# Nanobody mutations at the surface of a BrnT family toxin

Target, a BrnT family toxin from Pseudomonadota: MKITFDPHKNARNRQKQGIDLAEIEAVFYDPYAITIEDLDHDEERFVTIGQDHLGRVVIVAYHYRGNHELRVISARTAQRHERQHDEQEAHHARTR

Starting nanobody, numbered sequentially along the chain: QVQLQESGGGSVQAGGSLKLSCAASGRTSSIFNMGWFRQAPGQDREFVATINKGGRTNYADSVKGRFTISRDNAKNTGYLQMNSLKPEDTAVYYCAALGRDYDSDPGLDLYWGQGTQVTVSS

Here is the predicted structure of the unmutated complex.
Amino acid sequence: MKITFDPHKNARNRQKQGIDLAEIEAVFYDPYAITIEDLDHDEERFVTIGQDHLGRVVIVAYHYRGNHELRVISARTAQRHERQHDEQEAHHARTR
Amino acid sequence: QVQLQESGGGSVQAGGSLKLSCAASGRTSSIFNMGWFRQAPGQDREFVATINKGGRTNYADSVKGRFTISRDNAKNTGYLQMNSLKPEDTAVYYCAALGRDYDSDPGLDLYWGQGTQVTVSS
Repeated sequence: MKITFDPHKNARNRQKQGIDLAEIEAVFYDPYAITIEDLDHDEERFVTIGQDHLGRVVIVAYHYRGNHELRVISARTAQRHERQHDEQEAHHARTR
Repeated sequence: QVQLQESGGGSVQAGGSLKLSCAASGRTSSIFNMGWFRQAPGQDREFVATINKGGRTNYADSVKGRFTISRDNAKNTGYLQMNSLKPEDTAVYYCAALGRDYDSDPGLDLYWGQGTQVTVSS
């Protein structure tokens, strides 16, 4: 799976959110990540919540391009109400 | 802020039915997607079903034909009708909702319920 993004959107994402879209790949390999389809767009979009390489819980919006490419649109840190359950699951993973 | 409250969980014999409800309260006018996820002990959380405000649905393959998601937009409530239940459907079921937040990027907020236990005995 190849992960791509628009460099201009990445520059804005870094400035607004403090997250570099080149550095959130770990979210897609987080075994406790949760993915929700966003059905409110013409193309199928997805939202994944998981931990990045820094241990931050992040929300990533993306879509697939064909069978082998994942195109990241934007990412931000999750707010408290968005991550209560994910933090509990992360604690369980640490204790296994 | 949006709060989600699940109800309708419980114990049932295999082949039985349950209907879960998810009542949303607070600033509910922005909710565009509602969904259900489940997690069995020792397993990853699993997608079950989603529905948008226009009624378009998606289901996990494991529940197609047995589960039906619906919503009542006037009551800000989502439902999961679970028929032909199997022991492998035993899990904590979580309601989730996506609301639009045009001031953020991505322009959304995600909300979770606290979960409701469903136990299916053989």

All structures here are computed, and each outcome reflects a predicted interface, not a measured affinity.

## CDR1 and CDR2

Q: The starting binder has no reliable pose, so its Asn33 (CDR1) and Arg56 (CDR2) have no known partners. How does N33R/R56E fare?

A: It is inferior by the score. This variant also lacks a reliable pose, so contacts cannot explain the loss.

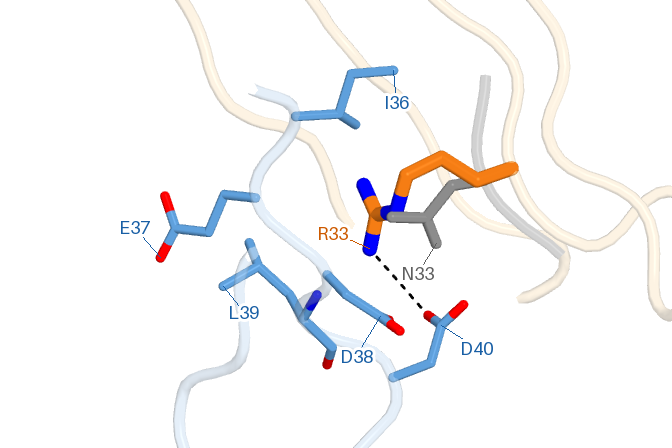
N33R near target residues Ile36 to Asp40, with the old side chain gray, the new one orange and the target blue. Only one of the repeated predictions is pictured each time, with dashes for its possible hydrogen bonds; only those that persist from model to model count as bonds in the text.

## CDR3 and its neighbors

Q: Binder Tyr111, in CDR3, likewise has no assignable contacts. What does Y111W do?

A: The calculation favors it, and it becomes the running best. A credible pose appears, with Trp111 against His81 in a target helix. The broader indole ring probably gives the histidine more surface to rest on.

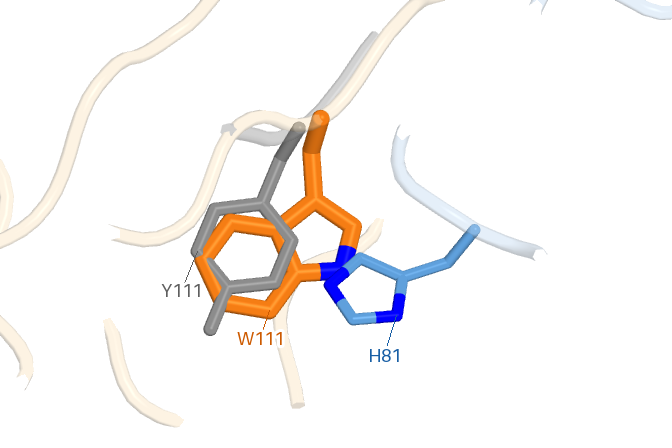
Y111W beside target His81.

Q: In CDR3, Ala96 makes no consistent contact, while Pro106 lies against target Ala61, Ser74, Ala75 and Arg76 and hydrogen-bonds to Arg76 through its backbone. What follows from A96Y/P106G?

A: A predicted loss, with no dependable pose. Glycine may loosen a loop that proline held in shape, though the bulky Tyr96 could also be responsible.

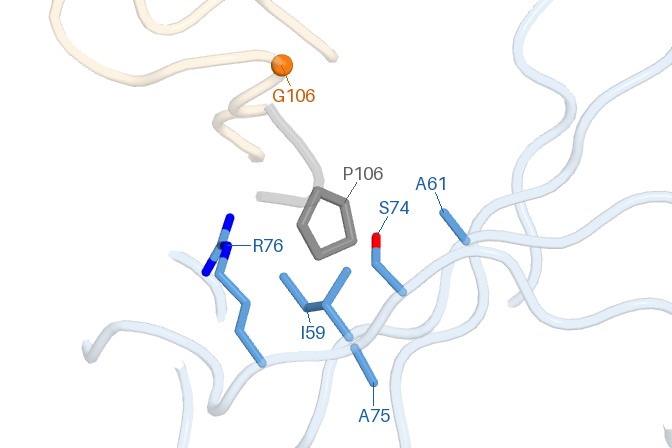
P106G superimposed on the earlier pose, near target Ile59, Ala61 and Ser74 to Arg76.

Q: Binder Leu108 touches target Val47 and makes a backbone hydrogen bond to Arg76, while Trp111 meets His81. How does L108E/W111Y compare?

A: It is strongly disfavored, and the pose becomes uncertain. The variant both undoes the helpful tryptophan and puts a charge beside a hydrophobic residue, so the blame cannot be divided.

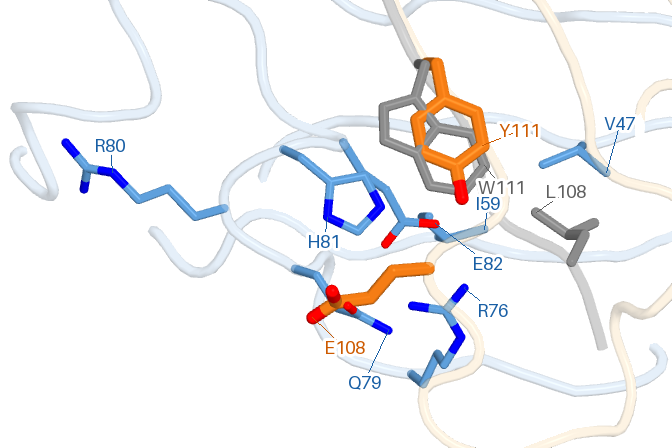
L108E/W111Y superimposed on the earlier pose, near target Val47, Ile59, Arg76 and His81.

Q: What if binder Pro106, nestled against target Ala61 and Ser74 to Arg76, changes alone, as P106F?

A: This is expected to hurt. Phe106 retains only Ala61 and Ser74, and the backbone bond to Arg76 disappears, as do binder Asp105's hydrogen bonds to target Gln17 and Ser74. A new salt bridge from binder Asp109 to Arg76 does not compensate. The site seems to suit proline's compact, rigid ring.

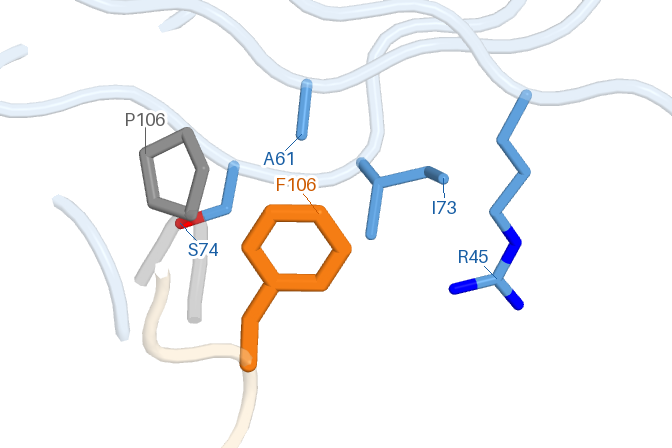
P106F near target Arg45, Ala61, Ile73 and Ser74, with the old binder superimposed on the new pose.

## The acidic patch and the strands

Q: CDR2's Asn58 hydrogen-bonds to target Glu37, and CDR3's Arg100 forms salt bridges with Asp38 and Asp40. What is the effect of N58H/R100Q?

A: The variant is inferior by the score. His58 only grazes Glu37 and Leu39, and Gln100 has no lasting partner. Losing these polar links probably outweighs a new salt bridge between binder Arg45 and target Glu87.

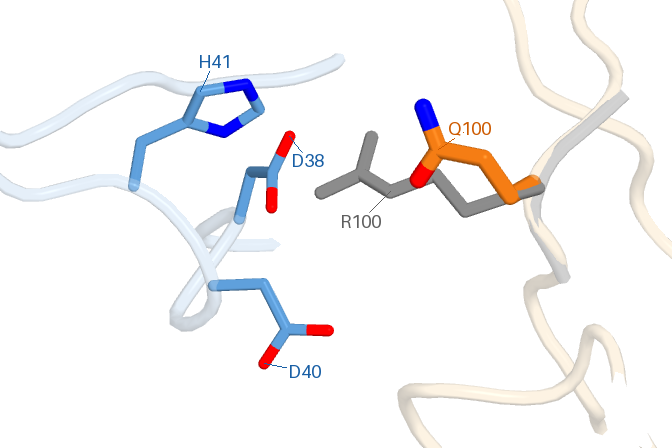
R100Q near target Asp38, Asp40 and His41.

Q: CDR1's Phe32 rests against target Asp38 and Asp40, and CDR3's Asp105 hydrogen-bonds to Gln17 and Ser74. How does F32Y/D105E fare?

A: The score is about level, and neither mutation is kept. Tyr32 adds a hydrogen bond to Asp38, while Glu105 still touches Ser74 but loses both hydrogen bonds. The effects may cancel.

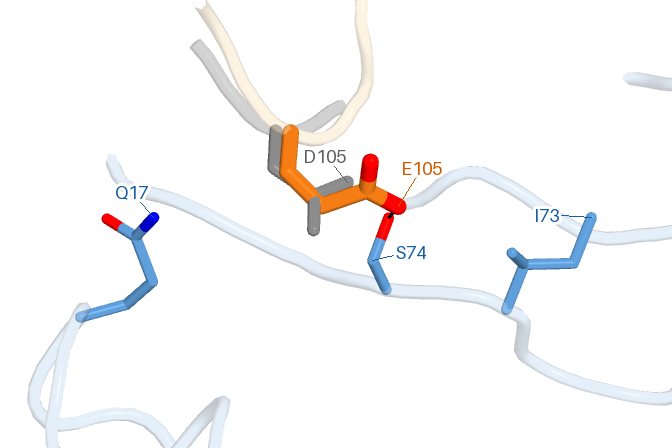
D105E near target Gln17, Ile73 and Ser74.

Q: Binder Arg100 pairs with target Asp38 and Asp40, while binder Asp109 sits near the like-charged Glu82. What does R100Y/D109K bring?

A: A large predicted loss, without a trustworthy pose. Tyrosine cannot replace the salt bridges, and Lys109, though opposite in charge to Glu82, may be repelled by nearby target Arg76.

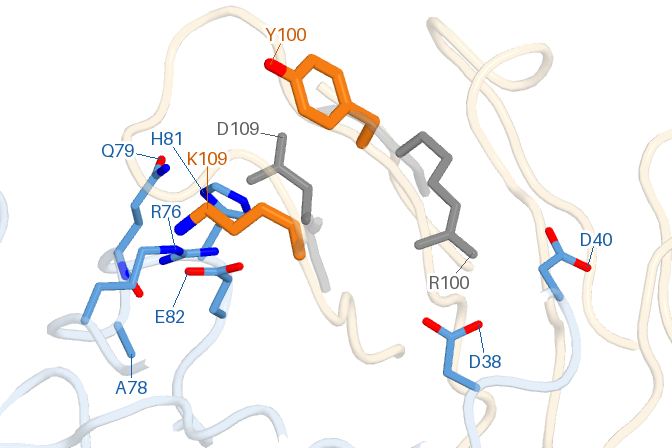
R100Y/D109K superimposed on the earlier pose, near target Asp38, Asp40, Arg76 and Glu82.

Q: CDR2's Asn52 touches target Leu39, and binder Leu108 touches Val47. How does the calculation treat N52D/L108K?

A: It strongly disfavors the pair and finds no reliable pose. Both mutations place charges against hydrophobic side chains. Position 108 has now lost with either charge, though never as a lone mutation.

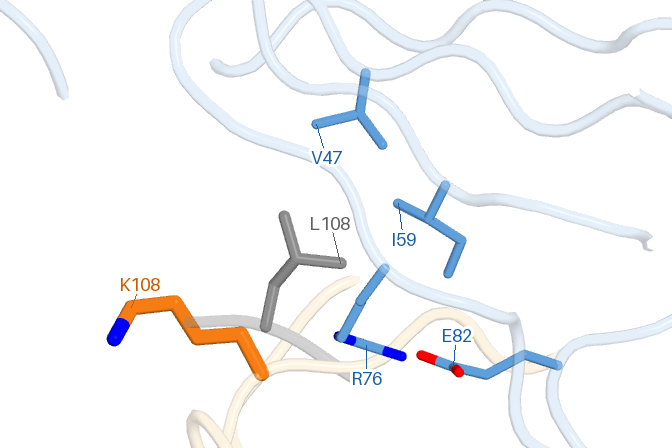
L108K superimposed on the earlier pose, near target Val47, Ile59, Arg76 and Glu82.

## Around the His81 helix

Q: Binder Phe32 lies against target Asp38 and Asp40, and binder Asp109 is close to Glu82. What happens with F32Y/D109R?

A: It is far inferior by the score, and the pose is no longer credible. Tyr32 was tolerated alongside Glu105, so suspicion falls on Arg109. As with lysine, a positive charge near target Arg76 may be the problem.

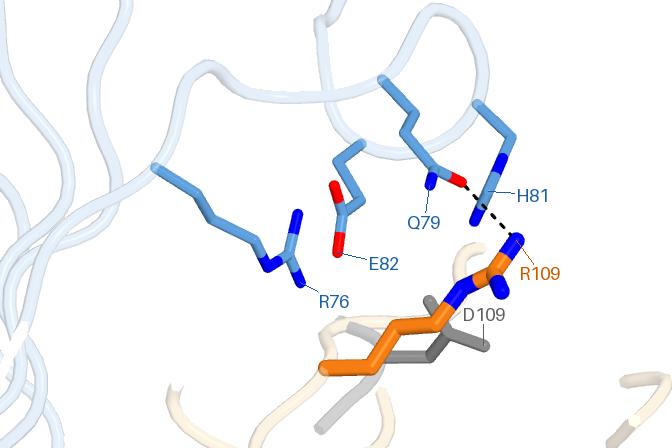
D109R near target Arg76, Gln79, His81 and Glu82.

Q: CDR3's Leu110 contacts target Ile36, Ile49 and Glu82, with a backbone hydrogen bond to Glu82, while binder Phe32 meets Asp38 and Asp40. How does F32I/L110I do?

A: It is expected to hurt badly, and no dependable pose remains. Isoleucine branches closer to the backbone than leucine and may fit poorly at 110, but the loss of the ring at 32 is not tested separately.

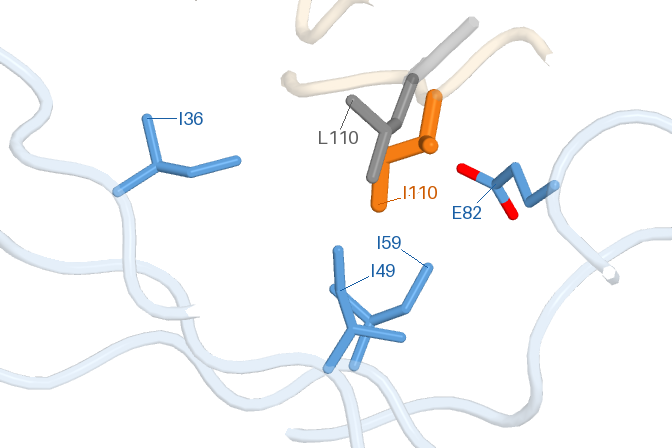
L110I among target Ile36, Ile49, Ile59 and Glu82.

Q: Binder Arg56 touches target Leu39, and binder Asp109 neighbors Glu82. What comes of R56K/D109M?

A: The prediction hardly moves, and the running best stands. Met109 lies along target Gln79, His81 and Glu82, but Lys56 only brushes Leu39 and binder Pro106 loses its backbone bond to Arg76. Position 109 apparently does not require a negative charge.

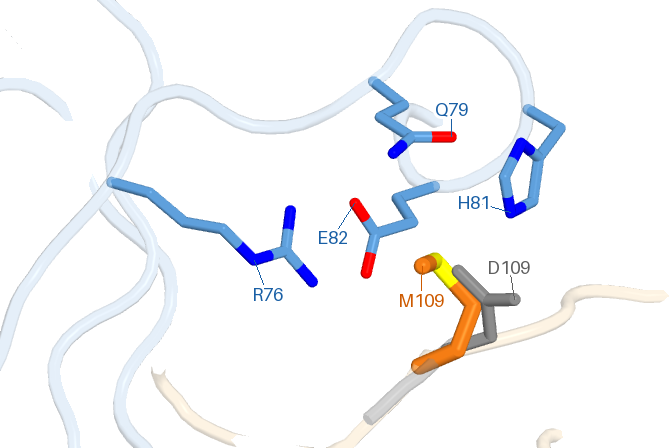
D109M near target Arg76, Gln79, His81 and Glu82.

## The hydrophobic strand surface

Q: Binder Arg56 contacts target Leu39, and CDR3's Leu98 contacts Ile36. What does R56G/L98F do?

A: It gives a predicted gain and becomes the running best. Gly56 makes no consistent contact, while Phe98 spans target Ile34 and Ile36. Binder Phe32 shifts from the aspartates to Ile36, and Pro106 adds target Ile59 and Val60. Wider hydrophobic coverage is a plausible cause, though removing the arginine may contribute.

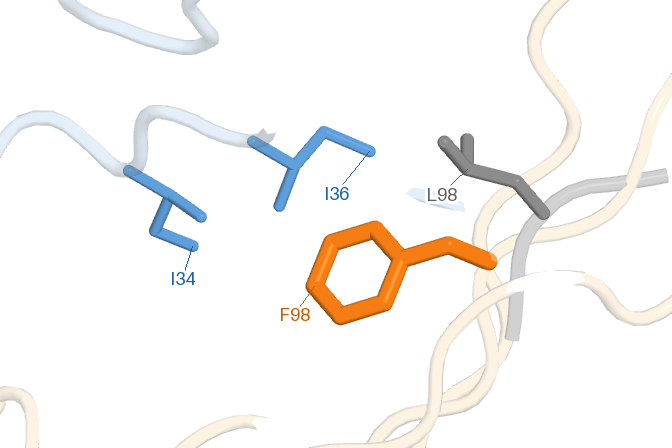
L98F beside target Ile34 and Ile36.

Q: Binder Phe98 covers target Ile34 and Ile36, and Leu108 now touches Ile49 and Ile59. How does F98L/L108I compare?

A: The calculation disfavors it. Leu98 reaches only Ile36, while Ile108 meets Val47 and Ile59 and keeps the backbone bond to Arg76. Binder Arg45 also loses target Ile34, and Trp112 loses Gln84. This fits a preference for the ring at 98, without isolating it.

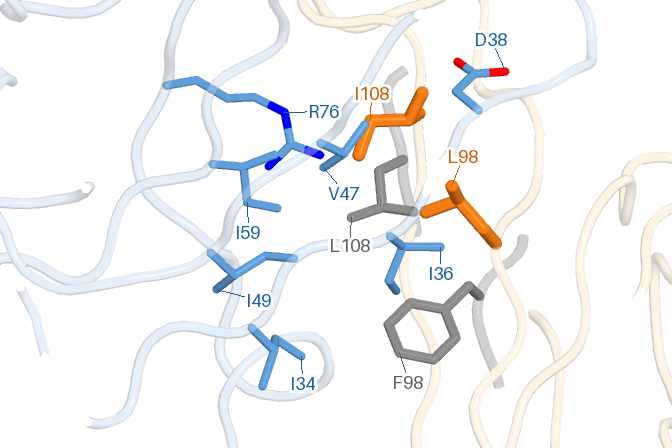
F98L/L108I near target Ile34, Ile36, Val47, Ile49 and Ile59.

Q: CDR3's Gly99 has no regular partner, and Leu108 lies against target Ile49 and Ile59. What about G99A/L108V?

A: The variant is superior by the score, and both mutations carry forward. Ala99 still has no partner, and Val108 contacts Val47 instead, keeping the backbone bond to Arg76. The contacts do not explain the gain, though alanine may stiffen the loop.

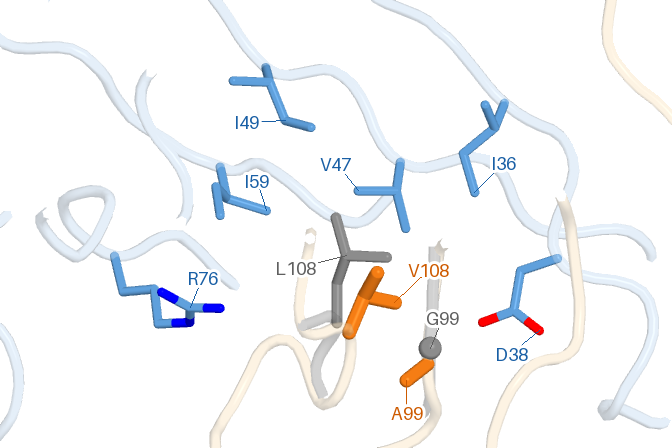
G99A/L108V near target Ile36, Val47, Ile49, Ile59 and Arg76.

## The Leu39 loop

Q: CDR2's Thr50 grazes target Ile36, and binder Arg100 bridges Asp38 and Asp40. How does T50D/R100K fare?

A: The score is essentially unchanged, so neither mutation stays. Asp50 has no lasting contact, Lys100 pairs with Asp38 alone, and binder Arg45 gains a salt bridge to target Asp86. Keeping a positive charge at 100 may matter more than which residue supplies it.

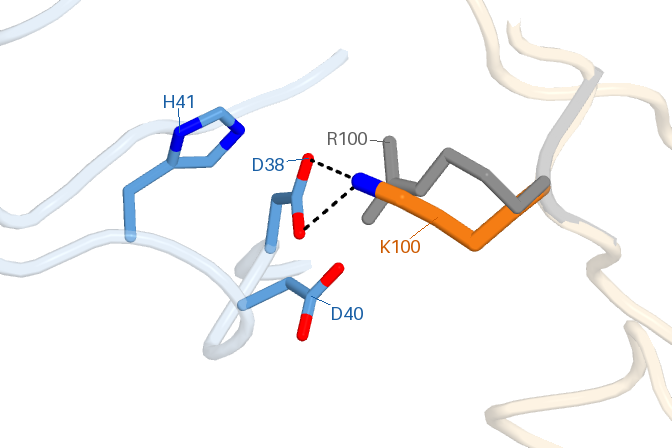
R100K near target Asp38, Asp40 and His41.

Q: Binder Phe32 touches target Ile36 and Asp38, and CDR2's Gly54 has no consistent contact. What results from F32I/G54L?

A: The pair is expected to help and becomes the running best. Ile32 only skims the target, but Leu54 and binder Asn52 gain contact with Leu39, and binder Asn33 with Ile36. Covering Leu39 is the likelier cause. Ile32's acceptance here also points to L110I in the earlier loss, although the background has changed.

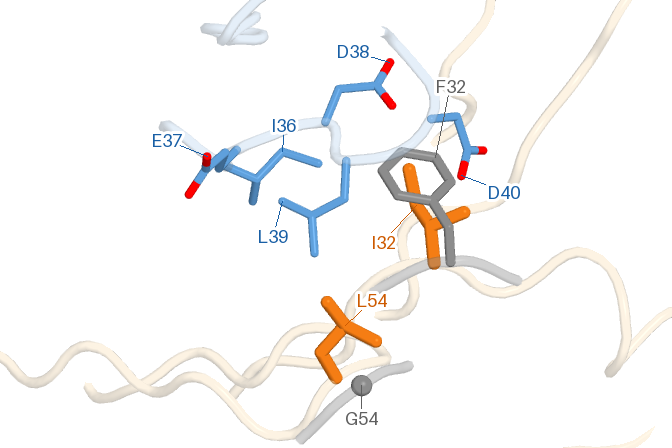
F32I/G54L near target residues Ile36 to Asp40.

## What the target wants

The best design overall carries F32I/G54L/R56G/L98F/G99A/L108V/Y111W. It is far superior to the start by the score, with a confidently predicted interface.

Final nanobody: QVQLQESGGGSVQAGGSLKLSCAASGRTSSIINMGWFRQAPGQDREFVATINKLGGTNYADSVKGRFTISRDNAKNTGYLQMNSLKPEDTAVYYCAAFARDYDSDPGVDLWWGQGTQVTVSS

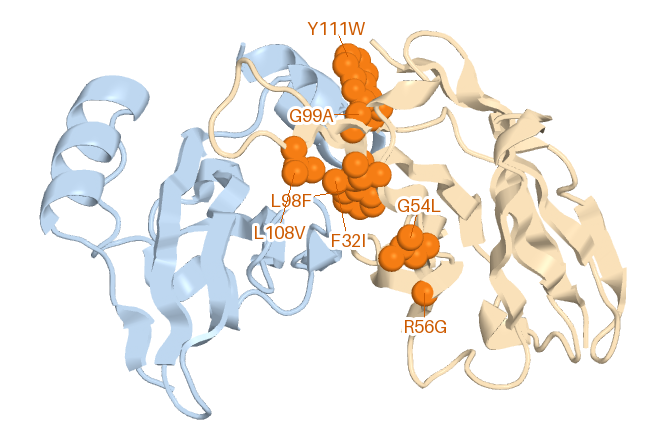
The final complex, with the target pale blue, the binder pale orange and side chains that differ from the start as orange spheres.

The predictions favor an interface carried mainly by CDR3. Binder Trp111 against target His81 is the one gain traced to a single mutation. The target's strands suit hydrophobic binder residues: Phe98 over Ile34 and Ile36, compact Pro106 by Ile59 to Ala61 and Ser74 to Arg76, Val108 on Val47, and Leu110 on Ile49. The backbones of 106 and 108 hydrogen-bond to target Arg76, and that of 110 to Glu82. Framework Phe37 and Trp112 add contact with target Ile34.

At the acidic patch, the predictions favor a positive residue at binder position 100, facing target Asp38 and Asp40. Binder Lys53 also pairs with Asp40, and Leu54 covers the neighboring Leu39.

The calculations argue against phenylalanine at binder position 106. Less certainly, because these mutations came in pairs, they also disfavor glycine at 106, either charge at 108, a positive charge at 109, isoleucine at 110 and an uncharged residue at 100.